# Nanobody replacements against a Kribbella DUF305 domain-containing protein

Target, the DUF305 domain-containing protein from Kribbella: MAVGVLAAVLLAGCGDPDQKLRDNAAQTARTAASDVNTTRLVVEQLQAHRLWIQPARRMVDDAEKSLGTTADSFSTQQPSTEQSARLYEQVNSTLDDAVAAVTAVRIALGNSDLAAAERQLAALQLSGEDLDQVGELAK

Starting nanobody, numbered sequentially along the chain: QVQLQESGGGLVQAGGSLRLSCVASGRTISDHSMVWFRQAPGKERKFVAAIRQARARYAESVKGRFTISRDNAKNTVHLQMNSLKPEDTAVYYCHSFLLRLLEHYWGKGTQVTVSS

Predicted complex (target, then binder):
Amino acid sequence: MAVGVLAAVLLAGCGDPDQKLRDNAAQTARTAASDVNTTRLVVEQLQAHRLWIQPARRMVDDAEKSLGTTADSFSTQQPSTEQSARLYEQVNSTLDDAVAAVTAVRIALGNSDLAAAERQLAALQLSGEDLDQVGELAK
Amino acid sequence: QVQLQESGGGLVQAGGSLRLSCVASGRTISDHSMVWFRQAPGKERKFVAAIRQARARYAESVKGRFTISRDNAKNTVHLQMNSLKPEDTAVYYCHSFLLRLLEHYWGKGTQVTVSS
């Protein structure tokens, strides 16, 4: 009985219910930050006349899809402790901001409205910073 | 520093409704994420609902029955709880956070008791 429990613990490591959520949160934050930063870079390159609108639309569309998949996947987590529930909400809160900003850029570029896309730069920068911070909190 | 005060709890029969309020003082919370947690006796606090800007998210167990909202002019967050069940019985806590400044605040809680 005690030997069997010890062997299972050693093989699986001690099951920390928060460790899986923490690992998922860190990976989620990293992937989402990449999507946000890609979107910000695209808008900046459009401002600098270093990128054409059609490739910009594709890049932001791809970033939005990746971000949406990432956010949906994380939302299925079921935090079991107060600490993990707080991290879960911190990650979801930052993902909500990121999705809103990236979607606004996609819509703006779809309308060829560069000014509207540029107005999202502050939100993109802030959400990228928040994603970096929540990734650090998850470690 | 922010102070959070919950109100609106009480005793209600199953199927009834309650509206909780969380009033913040000391600083505006318009840029904070606002969260309701609940804690049944002997259990950990569990997520109920959250709002950031205009976006809301709900625990699966309350989706469709509870609605979170915020009134930035009054520095207040509400939780409308409909179709209450005995399993909703808990102390409900308001939680406020602003990640960038590492700010986290908790209210003292308000008791909700749903009798069958």

All structures and binding effects here were computed rather than measured, and they may be mistaken.

## 1. R100→S

R100→S, in the binder's CDR3, was predicted to strongly disfavor binding. The arginine had formed a salt bridge with target D130, and without it the mutant could not be placed reliably on the target. Serine is short and uncharged, so the loss of that ion pair was the likely cause.

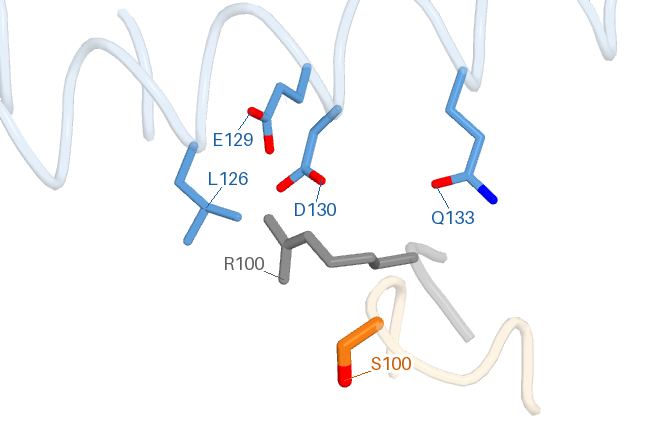
R100→S near target L126, E129, D130 and Q133, with the old side chain gray, the new one orange and target residues blue. Only one of the repeated predictions is pictured each time, with dashes for its possible hydrogen bonds; the text counts only contacts that most of the models share.

## 2. A50→K + R57→H

For A50→K + R57→H, both in CDR2, the computed call was much worse. Binder A50 had rested against target E89, while R57 had formed salt bridges with target E89 and D96 and touched N92. No dependable complex emerged. Lysine may have crowded a small site, or the shorter, mostly neutral histidine may have failed to hold the acids.

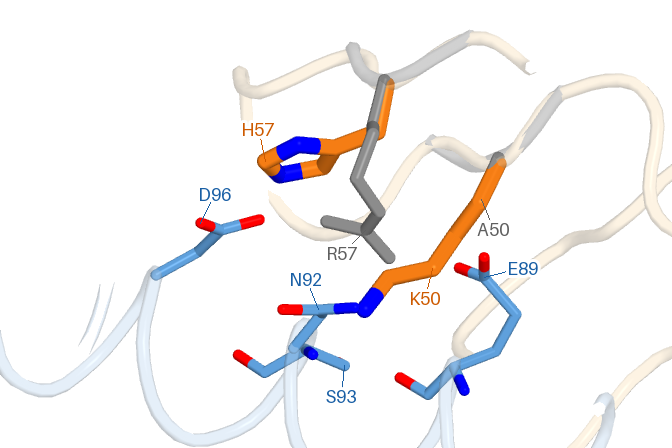
A50→K + R57→H laid onto the earlier design's pose, near target E89, N92, S93 and D96.

## 3. A50→L + F97→H

The A50→L + F97→H mutant was predicted to bind far less tightly than the starting design. Binder A50 in CDR2 and F97 in CDR3 had both touched target E89, with the ring also covering Q90 and S93. The mutant's position on the target was uncertain. Extra bulk at position 50 was again a possible cause, though this pair could not separate it from the change of ring.

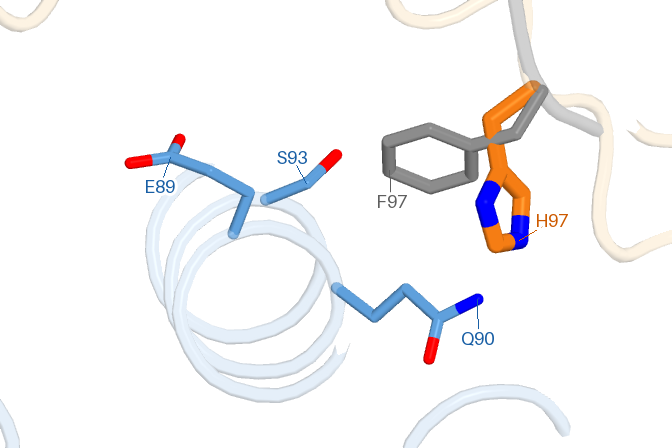
F97→H laid onto the earlier design's pose, near target E89, Q90 and S93.

## 4. R55→F + F97→L

R55→F + F97→L was expected to weigh heavily against binding. Binder R55 in CDR2 had lain against target D96, and F97 against target E89, Q90 and S93. The mutant gave up a positive charge beside an acid and a flat ring against a helix. Either loss could have explained why it had no convincing binding mode.

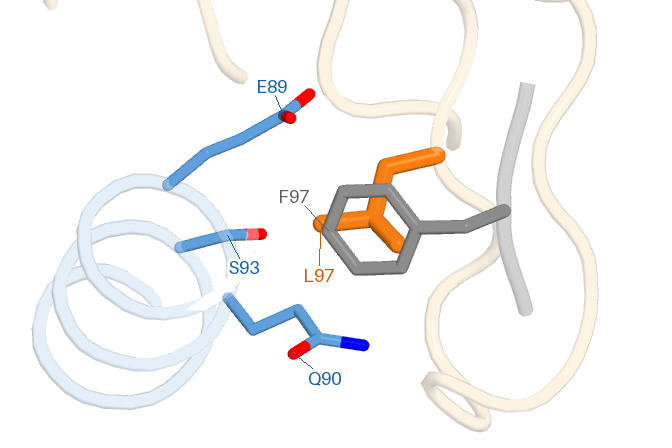
F97→L near target E89, Q90 and S93.

## 5. R52→L + L99→S

R52→L + L99→S came out much worse in the prediction. Binder R52 in CDR2 had touched target S93 and formed a salt bridge with target D97. Binder L99 in CDR3 had nestled among target Q90, D130, Q133 and V134. With an ion pair and a hydrophobic side chain removed together, no reliable complex was found, and the starting design remained the best so far.

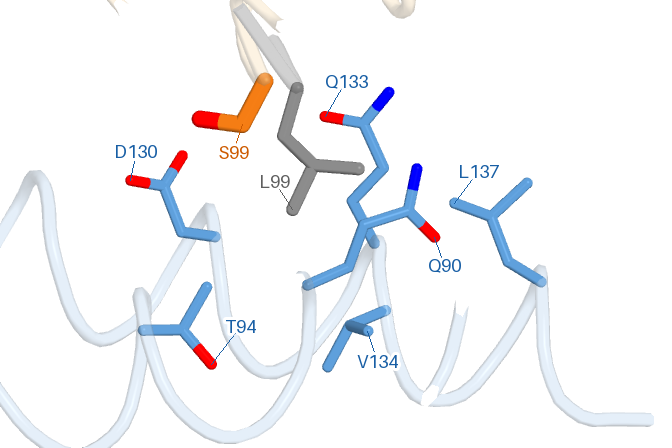
L99→S laid onto the earlier design's pose, near target Q90, T94, D130, Q133, V134 and L137.

## 6. L99→F

The L99→F mutant was predicted to bind far more tightly and became the best design so far. Phenylalanine kept the leucine's contacts with target Q90, D130, Q133 and V134 and also reached T94 and L137, although a backbone hydrogen bond to Q133 disappeared. The larger ring probably filled this partly hydrophobic site more completely, outweighing the lost bond.

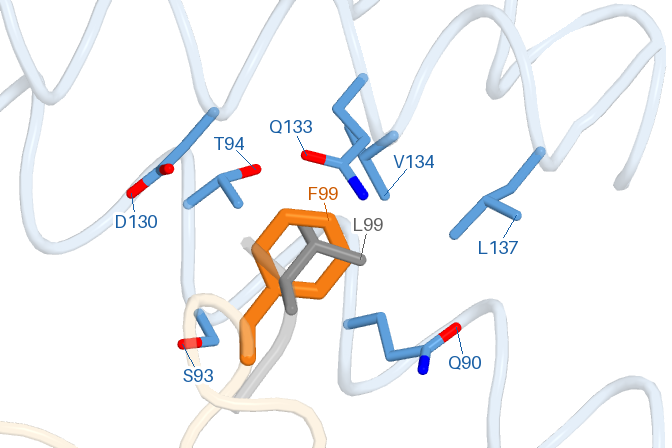
L99→F among target Q90, T94, D130, Q133, V134 and L137.

## 7. S33→T + R52→Y

S33→T + R52→Y was computed to strongly disfavor binding and was dropped. Threonine in CDR1 kept the hydrogen bond to target S93. Tyrosine replaced the arginine's salt bridge to target D97 with a hydrogen bond and still touched S93 and D96, but lost the hydrogen bond to S93.

Elsewhere, binder V35 lost touch with target E89, and binder E44 and R45 loosened around target E82. Binder H104 and W106 gained contacts with target R86 and E82, respectively. The binder may have shifted, but the modest local changes did not clearly explain so large a drop.

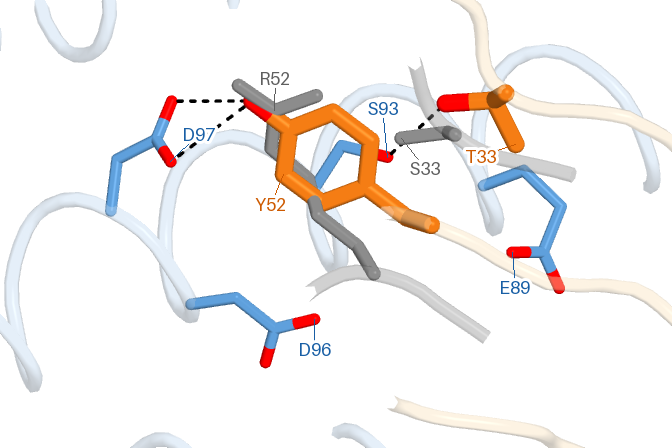
S33→T + R52→Y near target E89, S93, D96 and D97.

## 8. Q53→L + H104→E

For Q53→L + H104→E, the predicted call was better, and both replacements were carried forward. In CDR2, position 53 traded a hydrogen bond to target D97 for a leucine contact with target D96. In CDR3, H104 had no stable partner in the preceding design, whereas glutamate formed a salt bridge with target R86. Binder E44 also gained contact with target T81. Pairing with a basic residue on this largely acidic face was a plausible benefit, but the gain belonged to the two replacements jointly.

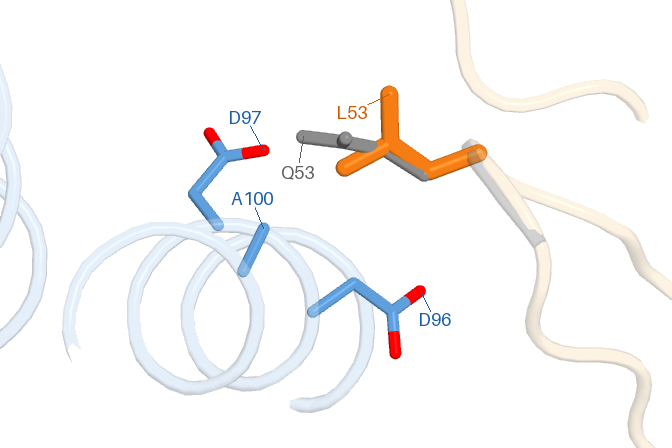
Q53→L near target D96, D97 and A100.

## 9. T28→S + F99→L

The T28→S + F99→L mutant was expected to bind far less tightly than the best design so far. Position 28 in CDR1 made no lasting target contact with either side chain. Leucine at 99 retained only target Q90 and V134 from the ring's broad footprint. Binder E44 also lost its contacts with target T81 and E82, and binder L53 left target D96. An underfilled site at 99 was the likelier cause, though it was not isolated here.

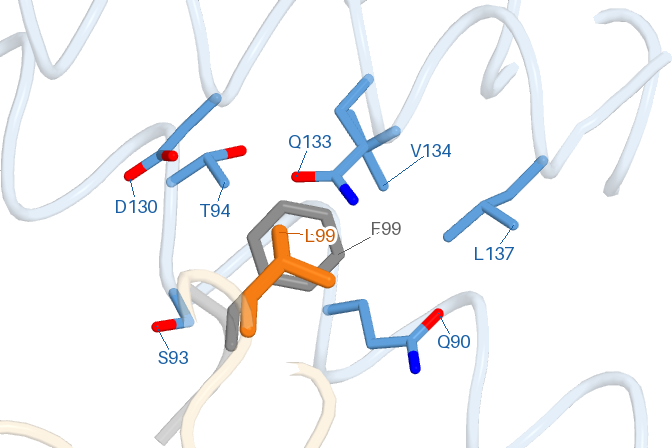
F99→L among target Q90, T94, D130, Q133, V134 and L137.

## 10. I29→F + R52→Y

I29→F + R52→Y was predicted to favor binding and became the best design so far. Position 29 in CDR1 had no persistent target contact before or after. Tyrosine at 52 lay across target S93, D96 and D97, with a hydrogen bond to D97 in place of the arginine's salt bridge. Binder R57 moved from target S75 to Y88.

The same tyrosine had made the same contacts in mutant 7, with the opposite outcome. Its contacts alone therefore did not explain the gain, and the accompanying replacement or the changed background probably mattered.

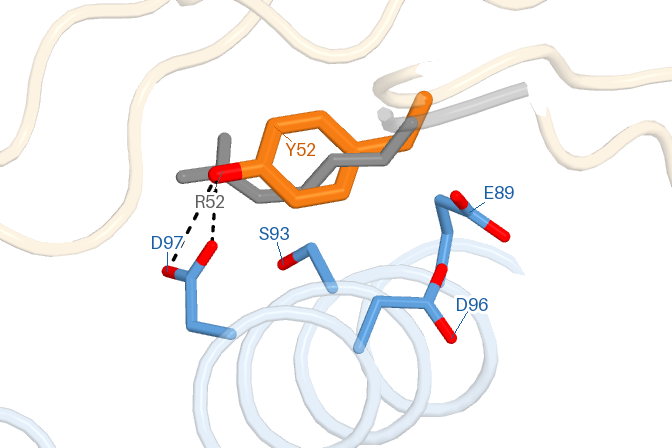
R52→Y near target E89, S93, D96 and D97.

## 11. L101→I + Y105→F

L101→I + Y105→F made no clear difference in the prediction and was not kept. Neither CDR3 position held a steady target contact before or after these conservative replacements. A new backbone-to-backbone hydrogen bond between binder R45 and target E82 brought no evident benefit.

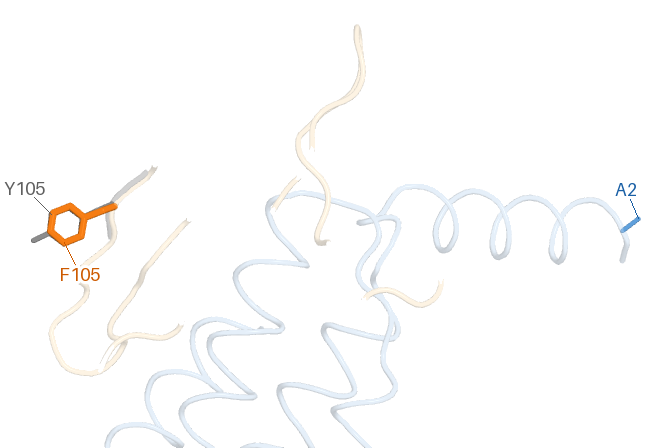
Y105→F shown with target A2.

## 12. F97→H

The F97→H mutant was predicted to bind about as tightly as the best design so far, which kept its phenylalanine. Histidine stayed against target E89 and Q90 but no longer touched S93. A smaller, more polar ring apparently sufficed on this polar surface. That pointed toward A50→L as the problem in mutant 3, although the background had changed since then.

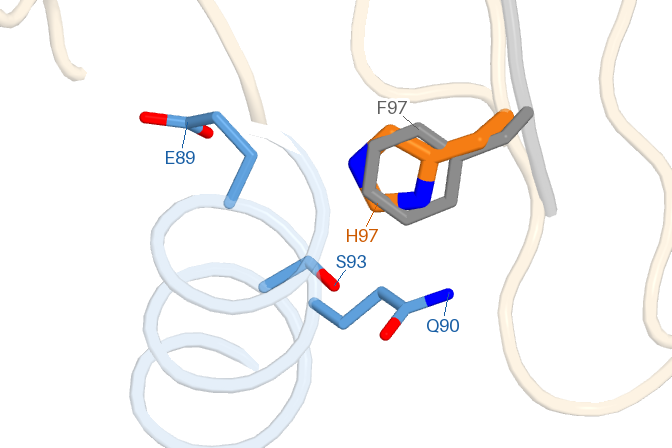
F97→H near target E89, Q90 and S93.

## 13. F99→L

F99→L, now on its own, was computed to disfavor binding. Leucine touched target Q133 and V134 but gave up Q90, T94, D130 and L137. Binder L53 and F97 lost contact with target D96 and S93, respectively, and binder R55 lost a salt bridge to target D72, while binder F37 gained contact with target E82. As in mutant 6, the site seemed to prefer the larger ring, which may also have steadied neighboring contacts.

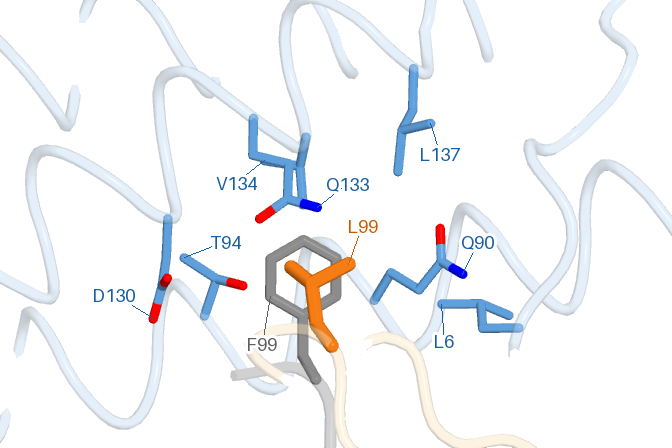
F99→L among target Q90, T94, D130, Q133, V134 and L137.

## 14. Y52→G

For Y52→G, the predicted call was worse. Tyrosine had covered target S93, D96 and D97 and hydrogen-bonded to D97, whereas glycine only grazed D96. Binder R57 regained contact with target S75. The lost coverage, and perhaps a more flexible CDR2, probably accounted for the decline. This supported a substantial side chain at 52 without settling whether tyrosine surpassed arginine.

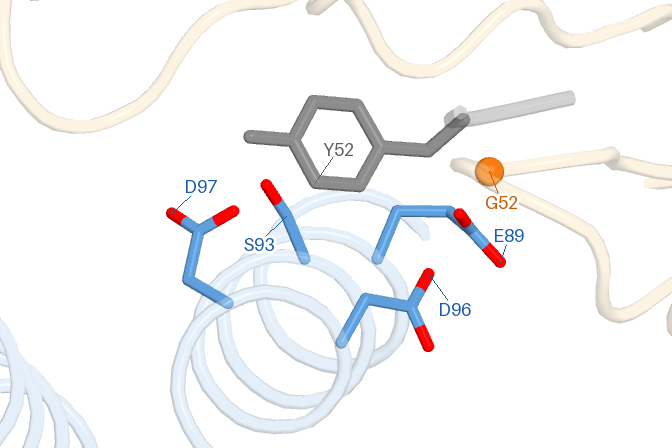
Y52→G near target E89, S93, D96 and D97.

## 15. R57→N + R100→N

The R57→N + R100→N mutant was expected to bind far less tightly than the best design so far. Binder R57 had formed salt bridges with target E89 and D96 while touching Y88 and N92. Binder R100 had paired with target D130 and leaned on L126. No trustworthy complex was obtained, probably because asparagine offers neither the reach nor the charge of arginine.

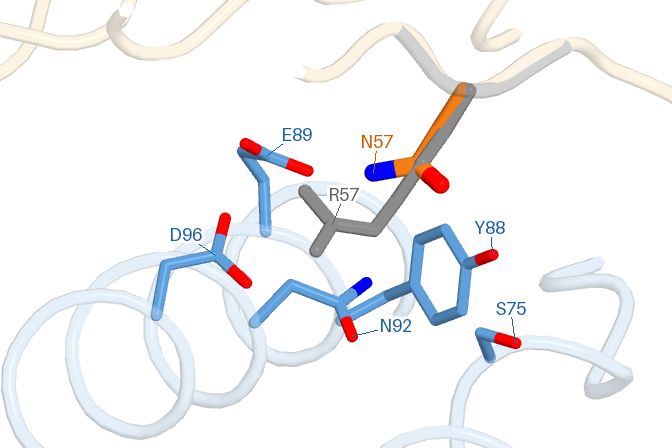
R57→N laid onto the earlier design's pose, near target S75, Y88, E89, N92 and D96.

## 16. E104→I

E104→I was predicted to disfavor binding. The salt bridge to target R86 vanished, and isoleucine found no stable partner. Contacts of binder E44 and R45 around target T81 and E82 were also lost, while binder F37 and W106 came against E82 instead. This single replacement suggested that the acid at 104 was useful, and that it may have contributed to the gain in mutant 8.

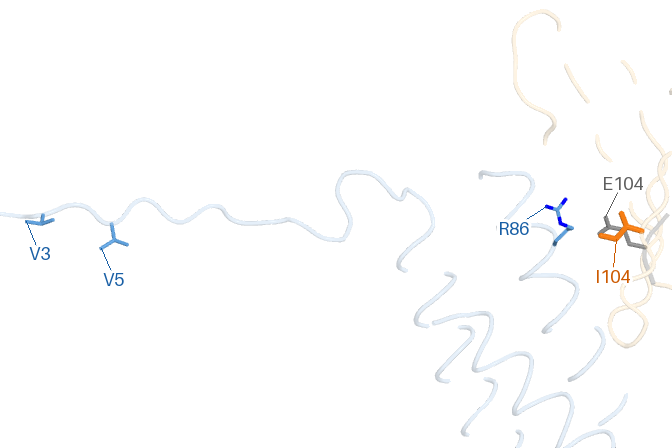
E104→I shown with target V3, V5 and R86.

## 17. E103→Q

E103→Q made no appreciable difference in the prediction and was not kept. Neither side chain engaged the target consistently. Unlike its CDR3 neighbor E104, this glutamate had no salt bridge to the target, which probably explained why its charge was dispensable.

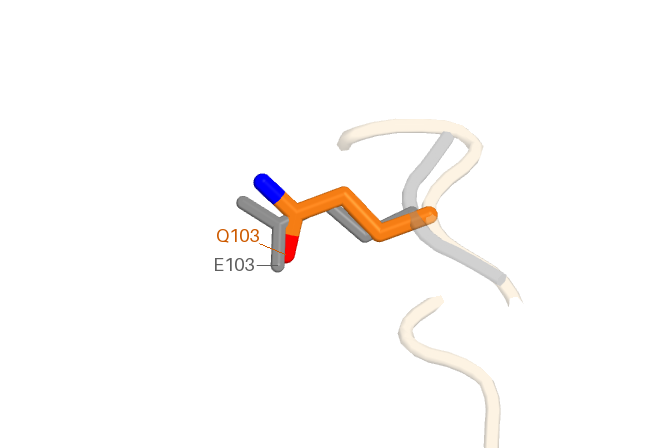
E103→Q, with no target residue close enough to be drawn.

## 18. R57→W

The R57→W mutant was predicted to bind far less tightly than the best design so far, and its placement on the target was unresolved. Tryptophan offered bulk but could not reproduce the arginine's salt bridges to target E89 and D96. Like histidine and asparagine in the earlier paired mutants, it lacked a long, flexible, positively charged side chain, which this site appeared to need.

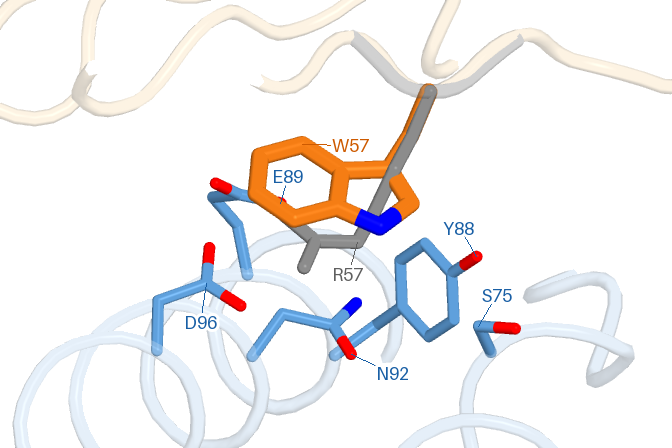
R57→W laid onto the earlier design's pose, near target S75, Y88, E89, N92 and D96.

## The best design and what the predictions favored

Mutant 10 was the best overall, carrying I29→F + R52→Y + Q53→L + L99→F + H104→E. It was predicted to bind far better than the starting design, with a confidently modelled interface.

Final sequence: QVQLQESGGGLVQAGGSLRLSCVASGRTFSDHSMVWFRQAPGKERKFVAAIYLARARYAESVKGRFTISRDNAKNTVHLQMNSLKPEDTAVYYCHSFLFRLLEEYWGKGTQVTVSS

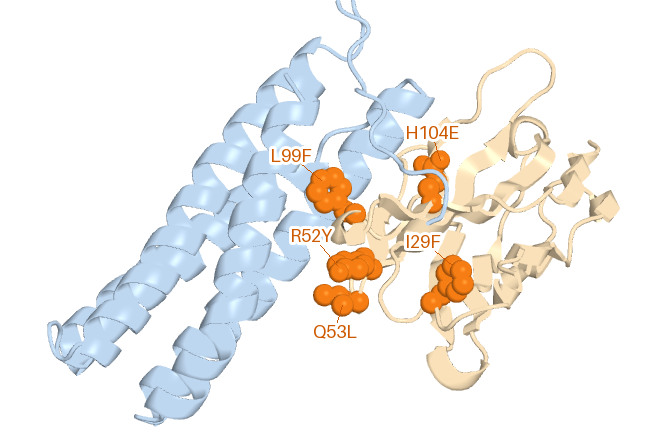
The whole final complex, with the target pale blue, the binder pale orange and side chains that differ from the start as orange spheres.

The predictions favored a binder that matched the charges of this acidic, mostly helical face and filled its partly hydrophobic site. The clearest preferences were arginine at binder 57 for target E89 and D96, arginine at 100 for target D130, and phenylalanine at 99 for the site lined by target T94, V134 and L137. Glutamate at 104 suited target R86, and a large side chain able to hydrogen-bond at 52 suited target D97. Binder 97 accepted either phenylalanine or histidine in the improved design, while 101, 103 and 105 tolerated conservative changes. Framework residues 44 to 47 added contacts around target P79 to Y88, but were never varied.

The changes to avoid, by these predictions, were removing the arginine at 57 or 100, shrinking 99, stripping 52 to glycine and making 104 hydrophobic. Enlarging A50 and replacing R55 also looked risky, although both were tried only alongside other replacements.